User: The target is lipopolysaccharide core heptose(II)-phosphate phosphatase from Escherichia coli O45:K1.

Target sequence: GLGTHAAWSSNGLPRIDNKTLARLAQQHPVVVLFRHAERCDRSTNQCLSDKTGITVKGTQDARELGNAFSADIPDFDLYSSNTVRTIQSATWFSAGKKLTVDKRFLQCGNEIYSAIKDLQRKAPDKNIVIFTHNHCLTYIAKDKRDATFKPDYLDGLVMHVEKGKVYLDGEFVNH

Starting nanobody, numbered sequentially along its chain: DVQLVESGGGLVQAGGSLRLSCAASGFTFSKYKMYWGRQAPGKGREWVSGIKEDGSSAAYASSVKGRFTISRDNAKNTLYLQMNNLKPEDTALYYCAKEYETPNIYYLYWGQGTQVTVSS

The two are predicted to dock like this:
């Protein structure tokens, strides 16, 4: 609950739980970036499909995260970089809602901000969820907050766009 | 138009078995991975099982592994779920799904579902 939360995540970023995210979304559209679920090529868990994708455990974890997320943010556009593991993660996060594959979310660095701004400009009132990679989340945390962030599977960052600038609000902490 | 029509659900006592079918039409069935999902009352839809296009590999949620078997008959455009040793917690509306993909768009197309009710 609000009365017992820490102000900061374990990764040194402002902590944004489900209730806080819902309040932010009432004020402006939010952009939430997630790292893909557990990759199969580095796990002994059974693959969903093959080594290029995510594990069965990762599939179940993505579904659980998506259920919790959708309870507070039921309306969003969904994007993924063009890899099998990010596509599978986004697919099961949303239980198969429409997913747009966008190559720009494979590239880290300043290009990711341009992509975010472009998507928000084209749909200025829409919340956005993007499945991407650890290196991109690490870059954003360092660039925007001087934080050393090494995301686990399905860790997320909450961002928004205001007056043509991209802001990092904090790390999404699903309870 | 794509259609997925599930059948074979019903009321069964715990320990019993059911075989669900999903009749597919409106697409080249053999080119797509297929899935079963289920939704219990008051819960979100969950993934149950998936199978590759040619049937060569299958995967299962931990809660059903060893009890359920997914299969497909590409000549008959039909997906199956054999459910053995059923438990009350398997009670749910069961859906089949196919991936829909273009170069830039992905989603799952879900059928309307068939009800499975397991009495204790």
């Amino acid at each position: 609950g609000l009365g017992t939360h820490a102000a900061w995540s374990s990764n040194g970023l402002p902590r944004i739980d489900n209730k806080t995210l819902a309040r932010l979304a009432q004020q402006h559209p939010v952009v939430v970036l997630f790292r893909h679920a557990e990759r199969c090529d580095r796990s002994t868990n059974q693959c969903l499909s093959d080594k290029t994708g995510i594990t069965v455990k990762g599939t179940q974890d993505a579904r659980e995260l998506g259920n919790a997320f959708s309870a507070d943010i039921p309306d969003f556009d969904l994007y993924s970089s063009n890899t099998v593991r990010t596509i599978q993660s986004a697919t099961w996060f949303s239980a198969g809602k429409k997913l747009t594959v966008d190559k720009r979310f494979l590239q880290c660095g300043n290009e990711i901000y341009s992509a975010i701004k472009d998507l928000q400009r084209k749909a200025p009132d829409k919340n956005i969820v993007i499945f991407t990679h650890n290196h991109c989340l690490t870059y954003i945390a360092k660039d925007k907050r001087d934080a050393t962030f090494k995301p686990d599977y399905l860790d997320g960052l909450v961002m928004h766009v205001e007056k043509g600038k991209v802001y990092l609000d904090g790390e999404f902490v699903n309870h | 138009d794509v259609q997925l029509v599930e059948s074979g659900g019903g009321l069964v006592q715990a320990g019993g078995s059911l075989r669900l079918s999903c009749a597919a039409s409106g697409f080249t069935f053999s080119k797509y991975k297929m899935y079963w999902g289920r939704q219990a009352p008051g819960k979100g839809r969950e993934w149950v099982s998936g199978i590759k296009e040619d049937g060569s590999s299958a995967a299962y949620a931990s809660s059903v592994k060893g009890r359920f078997t997914i299969s497909r008959d590409n000549a008959k455009n039909t997906l199956y779920l054999q459910m053995n040793n059923l438990k009350p917690e398997d009670t749910a509306l069961y859906y089949c799904a196919k991936e829909y993909e273009t170069p830039n768009i992905y989603y799952l197309y879900w059928g309307q579902g068939t009800q499975v009710t397991v009495s204790s």

All structures and outcomes here are computed predictions, not measurements.

The first round is E99→L in the binder. What happens?

Reply: E99, in CDR3, has no steady contact with the target. With leucine, predicted binding is stronger, and this becomes the running best. The leucine only grazes target T91, while the backbone of binder S62 gains a hydrogen bond to target Q60. Removing a charge that has no target partner may make this spot easier to bury.

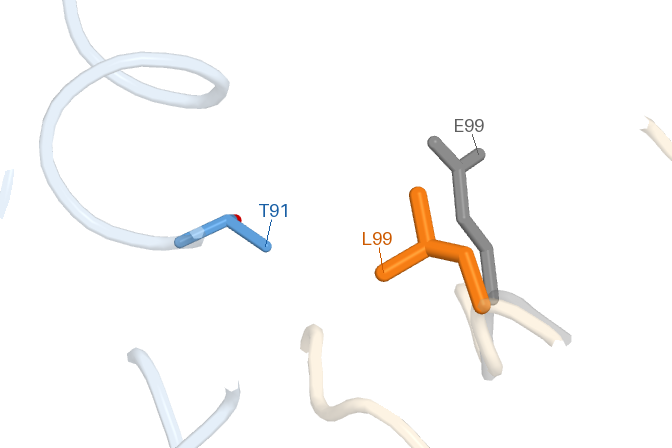
E99→L beside target T91, with the old side chain gray, the new one orange and target residues blue. Here and below, any dashes link polar atoms that lie close in one sampled model; some don't hold up in repeat predictions, and the text doesn't count them.

User: What about T102→S/Y107→E on top of that?

Reply: Both are in CDR3. T102 makes no lasting contact, and Y107 brushes target G96, K97 and K98. Predicted binding is much weaker, so both mutations are dropped. No reliable pose emerges. The tyrosine may matter more than its light contacts suggest, but the two effects cannot be separated.

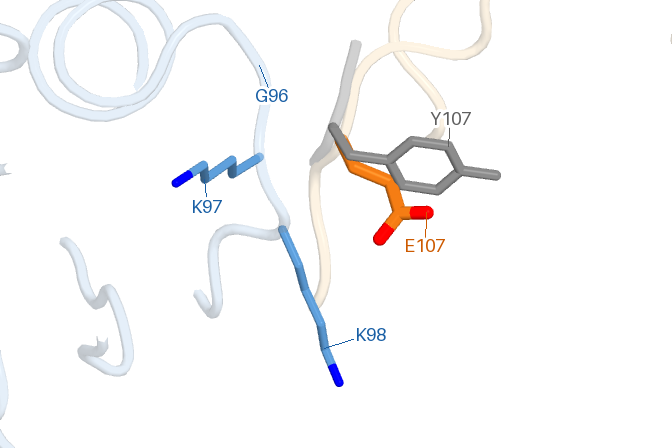
Y107→E with target G96, K97 and K98.

User: How does P103→E/L108→K fare?

Reply: In CDR3, P103 lightly touches target V101. L108 rests against target T91, W92 and G96, with a backbone hydrogen bond to G96. The pair makes predicted binding far weaker, and the running best stands. The binder's placement becomes uncertain. A charge on that largely nonpolar patch is a plausible cause, though P103→E could contribute.

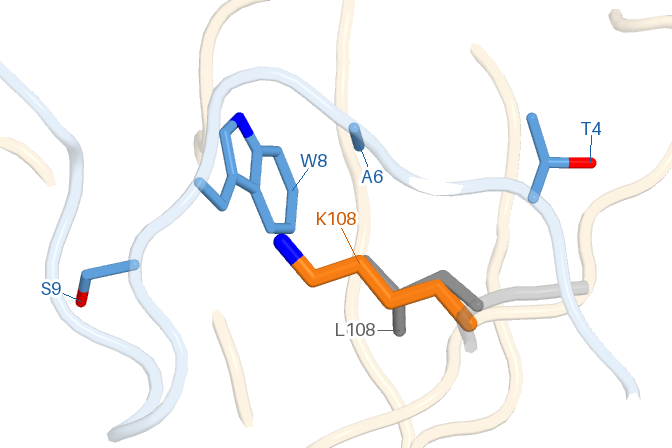
L108→K with target T4, A6, W8 and S9, the old binder overlaid on the new pose.

User: And Y35→V/Y106→Q?

Reply: Y35, in CDR1, leans on target W92. Y106, in CDR3, nestles against target I87, L99 and V101 and pairs its backbone with that of target L99. This variant is predicted to bind much more weakly and is set aside. It has no dependable pose, perhaps because both mutations remove aromatic rings that cover hydrophobic target surface.

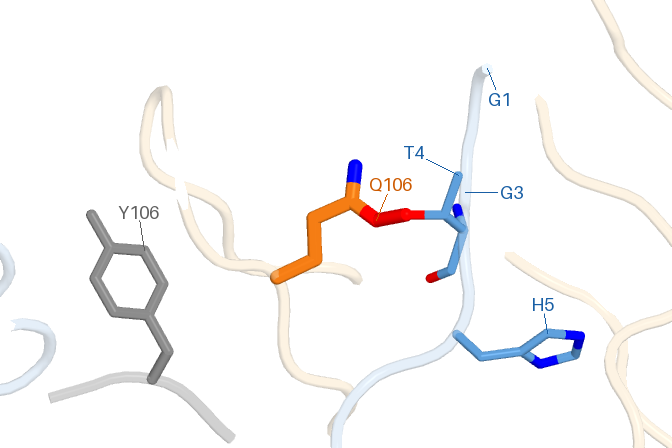
Y106→Q with target G1, G3, T4 and H5, the old binder overlaid on the new pose.

User: What does Y32→S/A58→P do?

Reply: Y32, in CDR1, has no steady target partner, and the backbone of A58, in CDR2, hydrogen bonds to target Q46. Predicted binding becomes stronger, so both are carried forward. S32 stays off the target and P58 keeps the bond. Binder W47 now meets target R63, and binder K52 lies against target S49 and bonds to its backbone. Proline may steady CDR2, but this round isolates neither mutation.

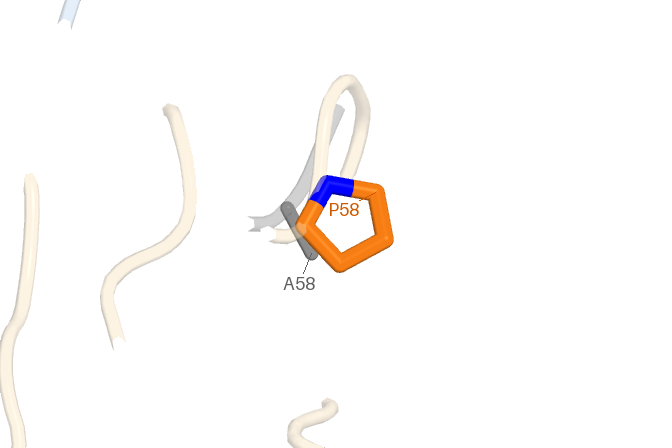
A58→P, with no target residue near enough to draw.

User: What comes of L99→Y in the binder?

Reply: Binder L99 just reaches target T91. Tyrosine gives far weaker predicted binding, so leucine stays. The ring does press on T91 and hydrogen bond to target W92, but binder R45 loses its backbone bond to target N67, and binder W47 and K52 lose their packing on target R63 and S49. The bulkier residue probably gains local contacts by disturbing the wider fit.

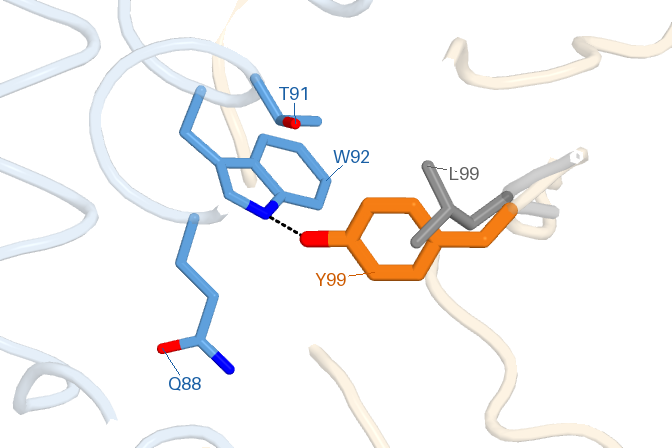
L99→Y with target Q88, T91 and W92.

User: What if S32→Y is made alone?

Reply: S32 has no consistent contact with the target. Predicted binding is probably weaker with tyrosine, and serine is kept. The tyrosine makes no steady contact either. Binder W110 picks up target A95, while binder A59 leaves target V56. This hints that serine contributes to the earlier gain, though the contacts do not show how.

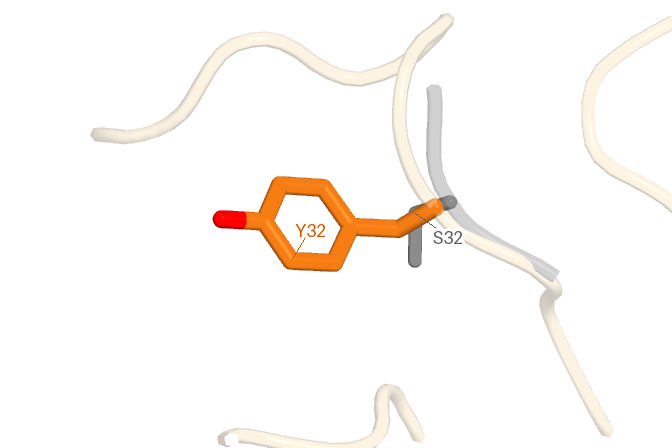
S32→Y, with no target residue in drawing range.

User: How about Y35→I/L108→W?

Reply: Y35 sits against target W92, and L108 covers target T91, W92, A95 and G96, bonding to the G96 backbone. The result is much weaker predicted binding, and neither mutation is retained. The pose is too uncertain to assign contacts. Both replacements are hydrophobic, which suggests that shape also matters around W92, although either could be responsible.

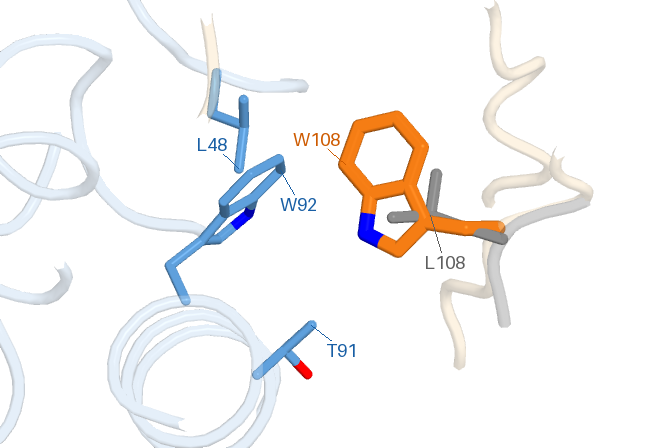
L108→W with target L48, T91 and W92, the old binder overlaid on the new pose.

User: What is the effect of S57→G?

Reply: S57, in CDR2, skims target Q46. Predicted binding is about the same, so the running best keeps serine. Glycine skims Q46 too, while binder W47 and A59 lose their packing on target R63 and V56. The serine side chain appears to contribute little.

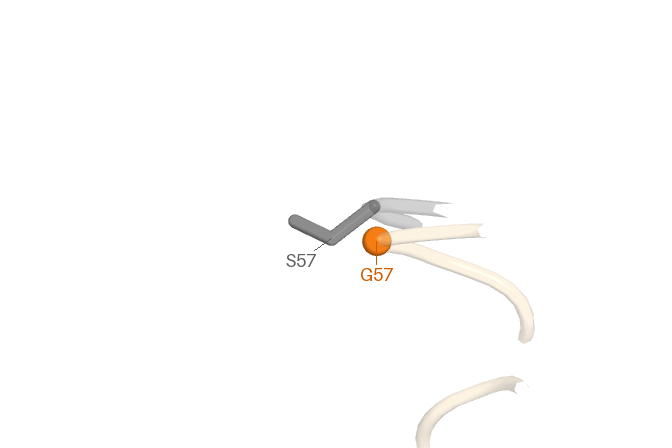
S57→G, with no target residue close enough to show.

User: And P103→G?

Reply: P103 makes only glancing contact with target V101. Glycine strengthens predicted binding and joins the running best. It has no steady contact itself, but its neighbor N104 now fits against target V101 and adds a hydrogen bond to its backbone. Binder L108 gives up its packing and backbone bond with target G96. A more flexible loop may let N104 settle closer, outweighing that loss.

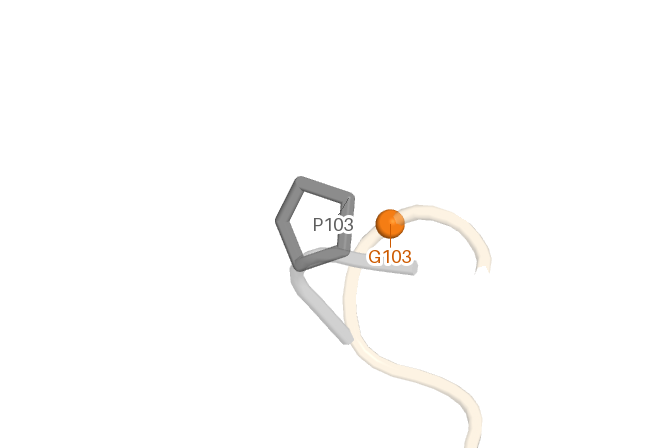
P103→G, with no target residue near enough to draw.

User: What happens with N104→L/L108→N?

Reply: N104 holds target V101 through packing and hydrogen bonds, and L108 lies across target T91, W92 and A95. Binding is predicted to be far weaker, so the pair is discarded. No trustworthy pose is found. Leucine cannot form side-chain hydrogen bonds at 104, and asparagine offers little nonpolar surface at 108, so either swap could explain it.

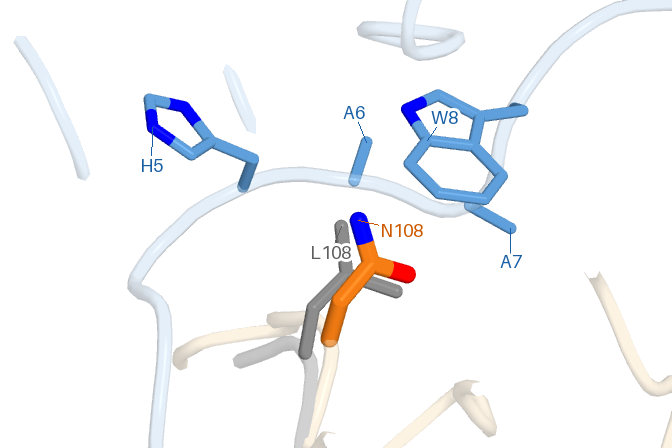
L108→N with target H5, A6, A7 and W8, the old binder overlaid on the new pose.

User: How does S57→R compare with the running best?

Reply: S57 still only brushes target Q46. Arginine leaves predicted binding essentially unchanged and is not adopted. It grazes target Q46 and S49, while binder K52 loses its hold on S49 and binder L108 regains target G96. With glycine and arginine both tolerated, position 57 seems peripheral.

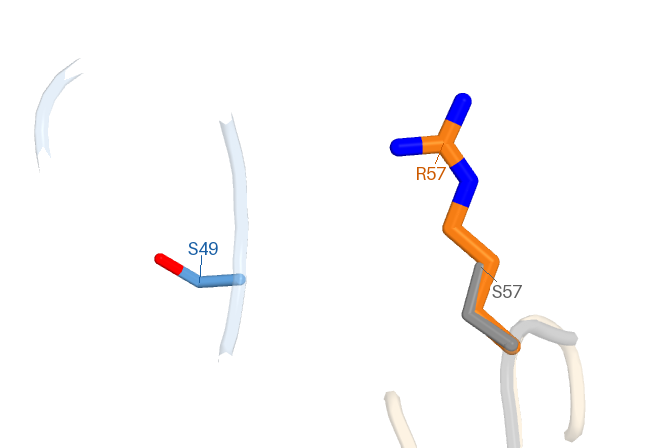
S57→R beside target S49.

User: What about S32→Y/P58→G?

Reply: S32 has no stable contact, and P58 bonds through its backbone to target Q46. There is little change in predicted binding, so S32 and P58 remain. Y32 stays off the target and G58 preserves the bond, as alanine and proline do. Binder K52 lets go of target S49 while binder K33 moves against it, and binder A61 meets target Q60. Such exchanges may cancel out, and any cost of Y32 seems small or dependent on context.

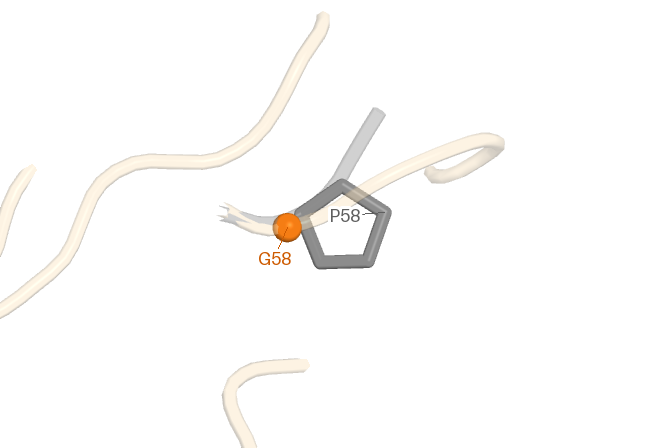
P58→G, with no target residue in drawing range.

User: What does Y100→N/E101→I give?

Reply: Neither of these CDR3 residues touches the target steadily. Predicted binding comes out slightly stronger, making this the running best. The new residues also lack steady contacts, but binder Y107 now rests on target K98 and binder W110 on target A95. The effect is probably indirect, through loop shape, and cannot be assigned to either mutation.

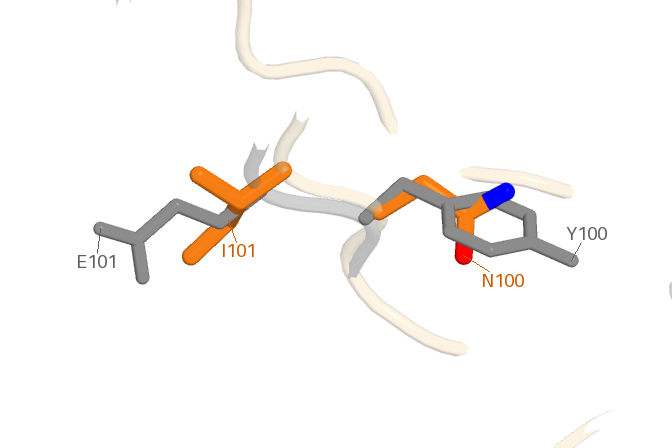
Y100→N/E101→I, with no target residue close enough to show.

User: And L108→Y?

Reply: L108 is tucked against target T91, W92 and A95. Tyrosine weakens predicted binding greatly, so leucine is retained. The tyrosine hydrogen bonds to target T91 and contacts T91 and G96, but not W92. Binder Y35 also loses target W92, binder R45 loses its bonds to target R63 and N67, and binder W47 picks up target T91 and A95. The larger ring appears to push the binder into a different seating.

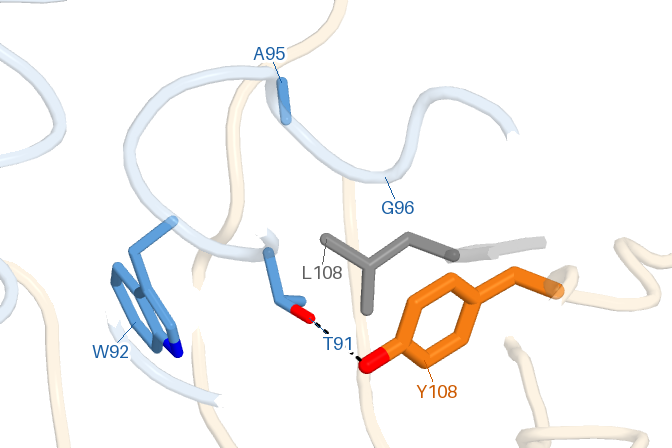
L108→Y with target T91, W92, A95 and G96.

User: How does I105→V turn out?

Reply: I105, in CDR3, lies along target K98 and T100. Predicted binding holds about level, and isoleucine stays. Valine keeps K98 but no longer reaches T100. Binder Y107 loses target K98, while binder L108 trades target A95 for G96. A slightly shorter branched side chain seems sufficient here.

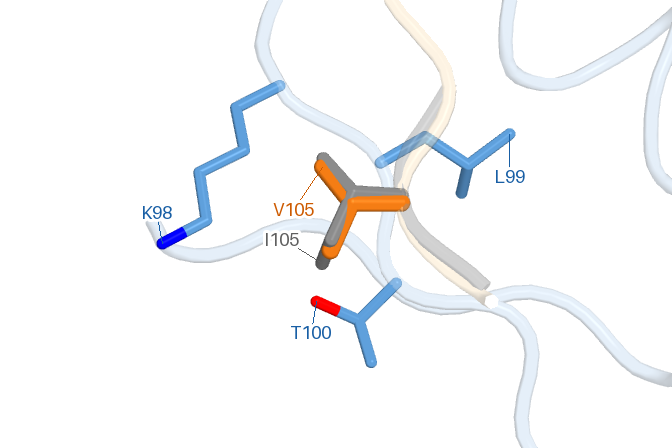
I105→V with target K98, L99 and T100.

User: What follows from L99→S/Y106→V in the binder?

Reply: Binder L99 lightly contacts target T91. Y106 fits against target I87, L99 and V101, with a backbone bond to target L99. Much weaker binding is predicted, leaving the running best as it is. The binder cannot be placed with confidence. Losing the Y106 ring is a likely cause, though serine at 99 may share the blame.

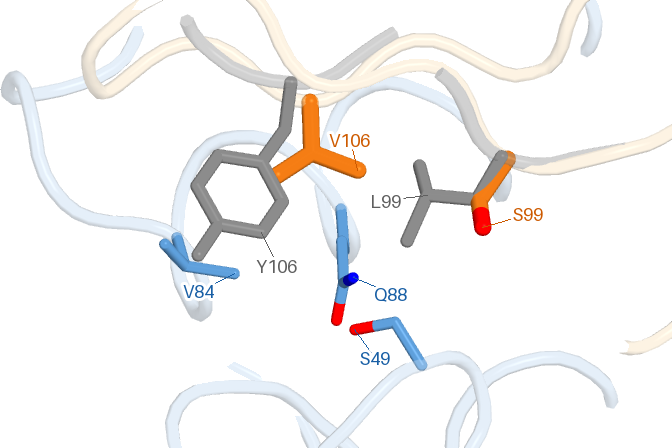
L99→S/Y106→V with target S49, V84 and Q88, the old binder overlaid on the new pose.

User: Which design is best overall?

Reply: It carries Y32→S/A58→P/E99→L/Y100→N/E101→I/P103→G. Its predicted binding is far stronger than the starting nanobody's, and its interface is modelled with confidence.

Final sequence: DVQLVESGGGLVQAGGSLRLSCAASGFTFSKSKMYWGRQAPGKGREWVSGIKEDGSSPAYASSVKGRFTISRDNAKNTLYLQMNNLKPEDTALYYCAKLNITGNIYYLYWGQGTQVTVSS

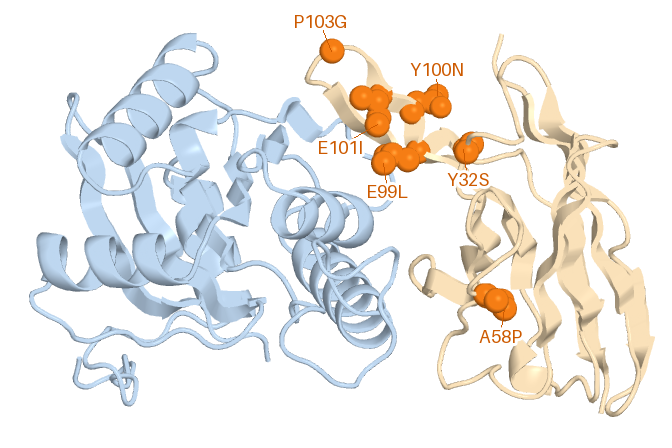
The final complex, with the target pale blue, the binder pale orange and side chains that differ from the start as orange spheres.

User: What does this target want from a binder?

Reply: The predictions favor a snug hydrophobic cover over target T91, W92 and A95, supplied by binder Y35, W47, L108 and W110. Leucine is the preferred residue at 108: tyrosine alone is strongly disfavored, as is every tested pair that puts lysine, tryptophan or asparagine there.

They also favor a CDR3 that runs along the target strand at L99 to V101. Binder N104 and Y106 pair with its backbone, the Y106 ring covers nonpolar side chains, isoleucine or valine suits 105, and binder Y107 rests on target K98. The case for keeping binder Y35, N104, Y106 and Y107 comes from contacts and paired mutations, so it is less direct.

Elsewhere, binder W47 spreads over target L48, V56, T59 and Q60, and binder K52 meets target S49. The backbones of binder R45, P58 and S62 add hydrogen bonds.

The predicted gains come from around these anchors: a medium-sized nonpolar residue at binder 99, glycine at 103, S32 together with P58 and, slightly, N100 together with I101. Position 57 tolerates both small and large side chains. The predictions argue against a bulky ring at 99 or 108 and against stripping the aromatic anchors, since a new local hydrogen bond may not repay a disturbed fit across the rest of the interface.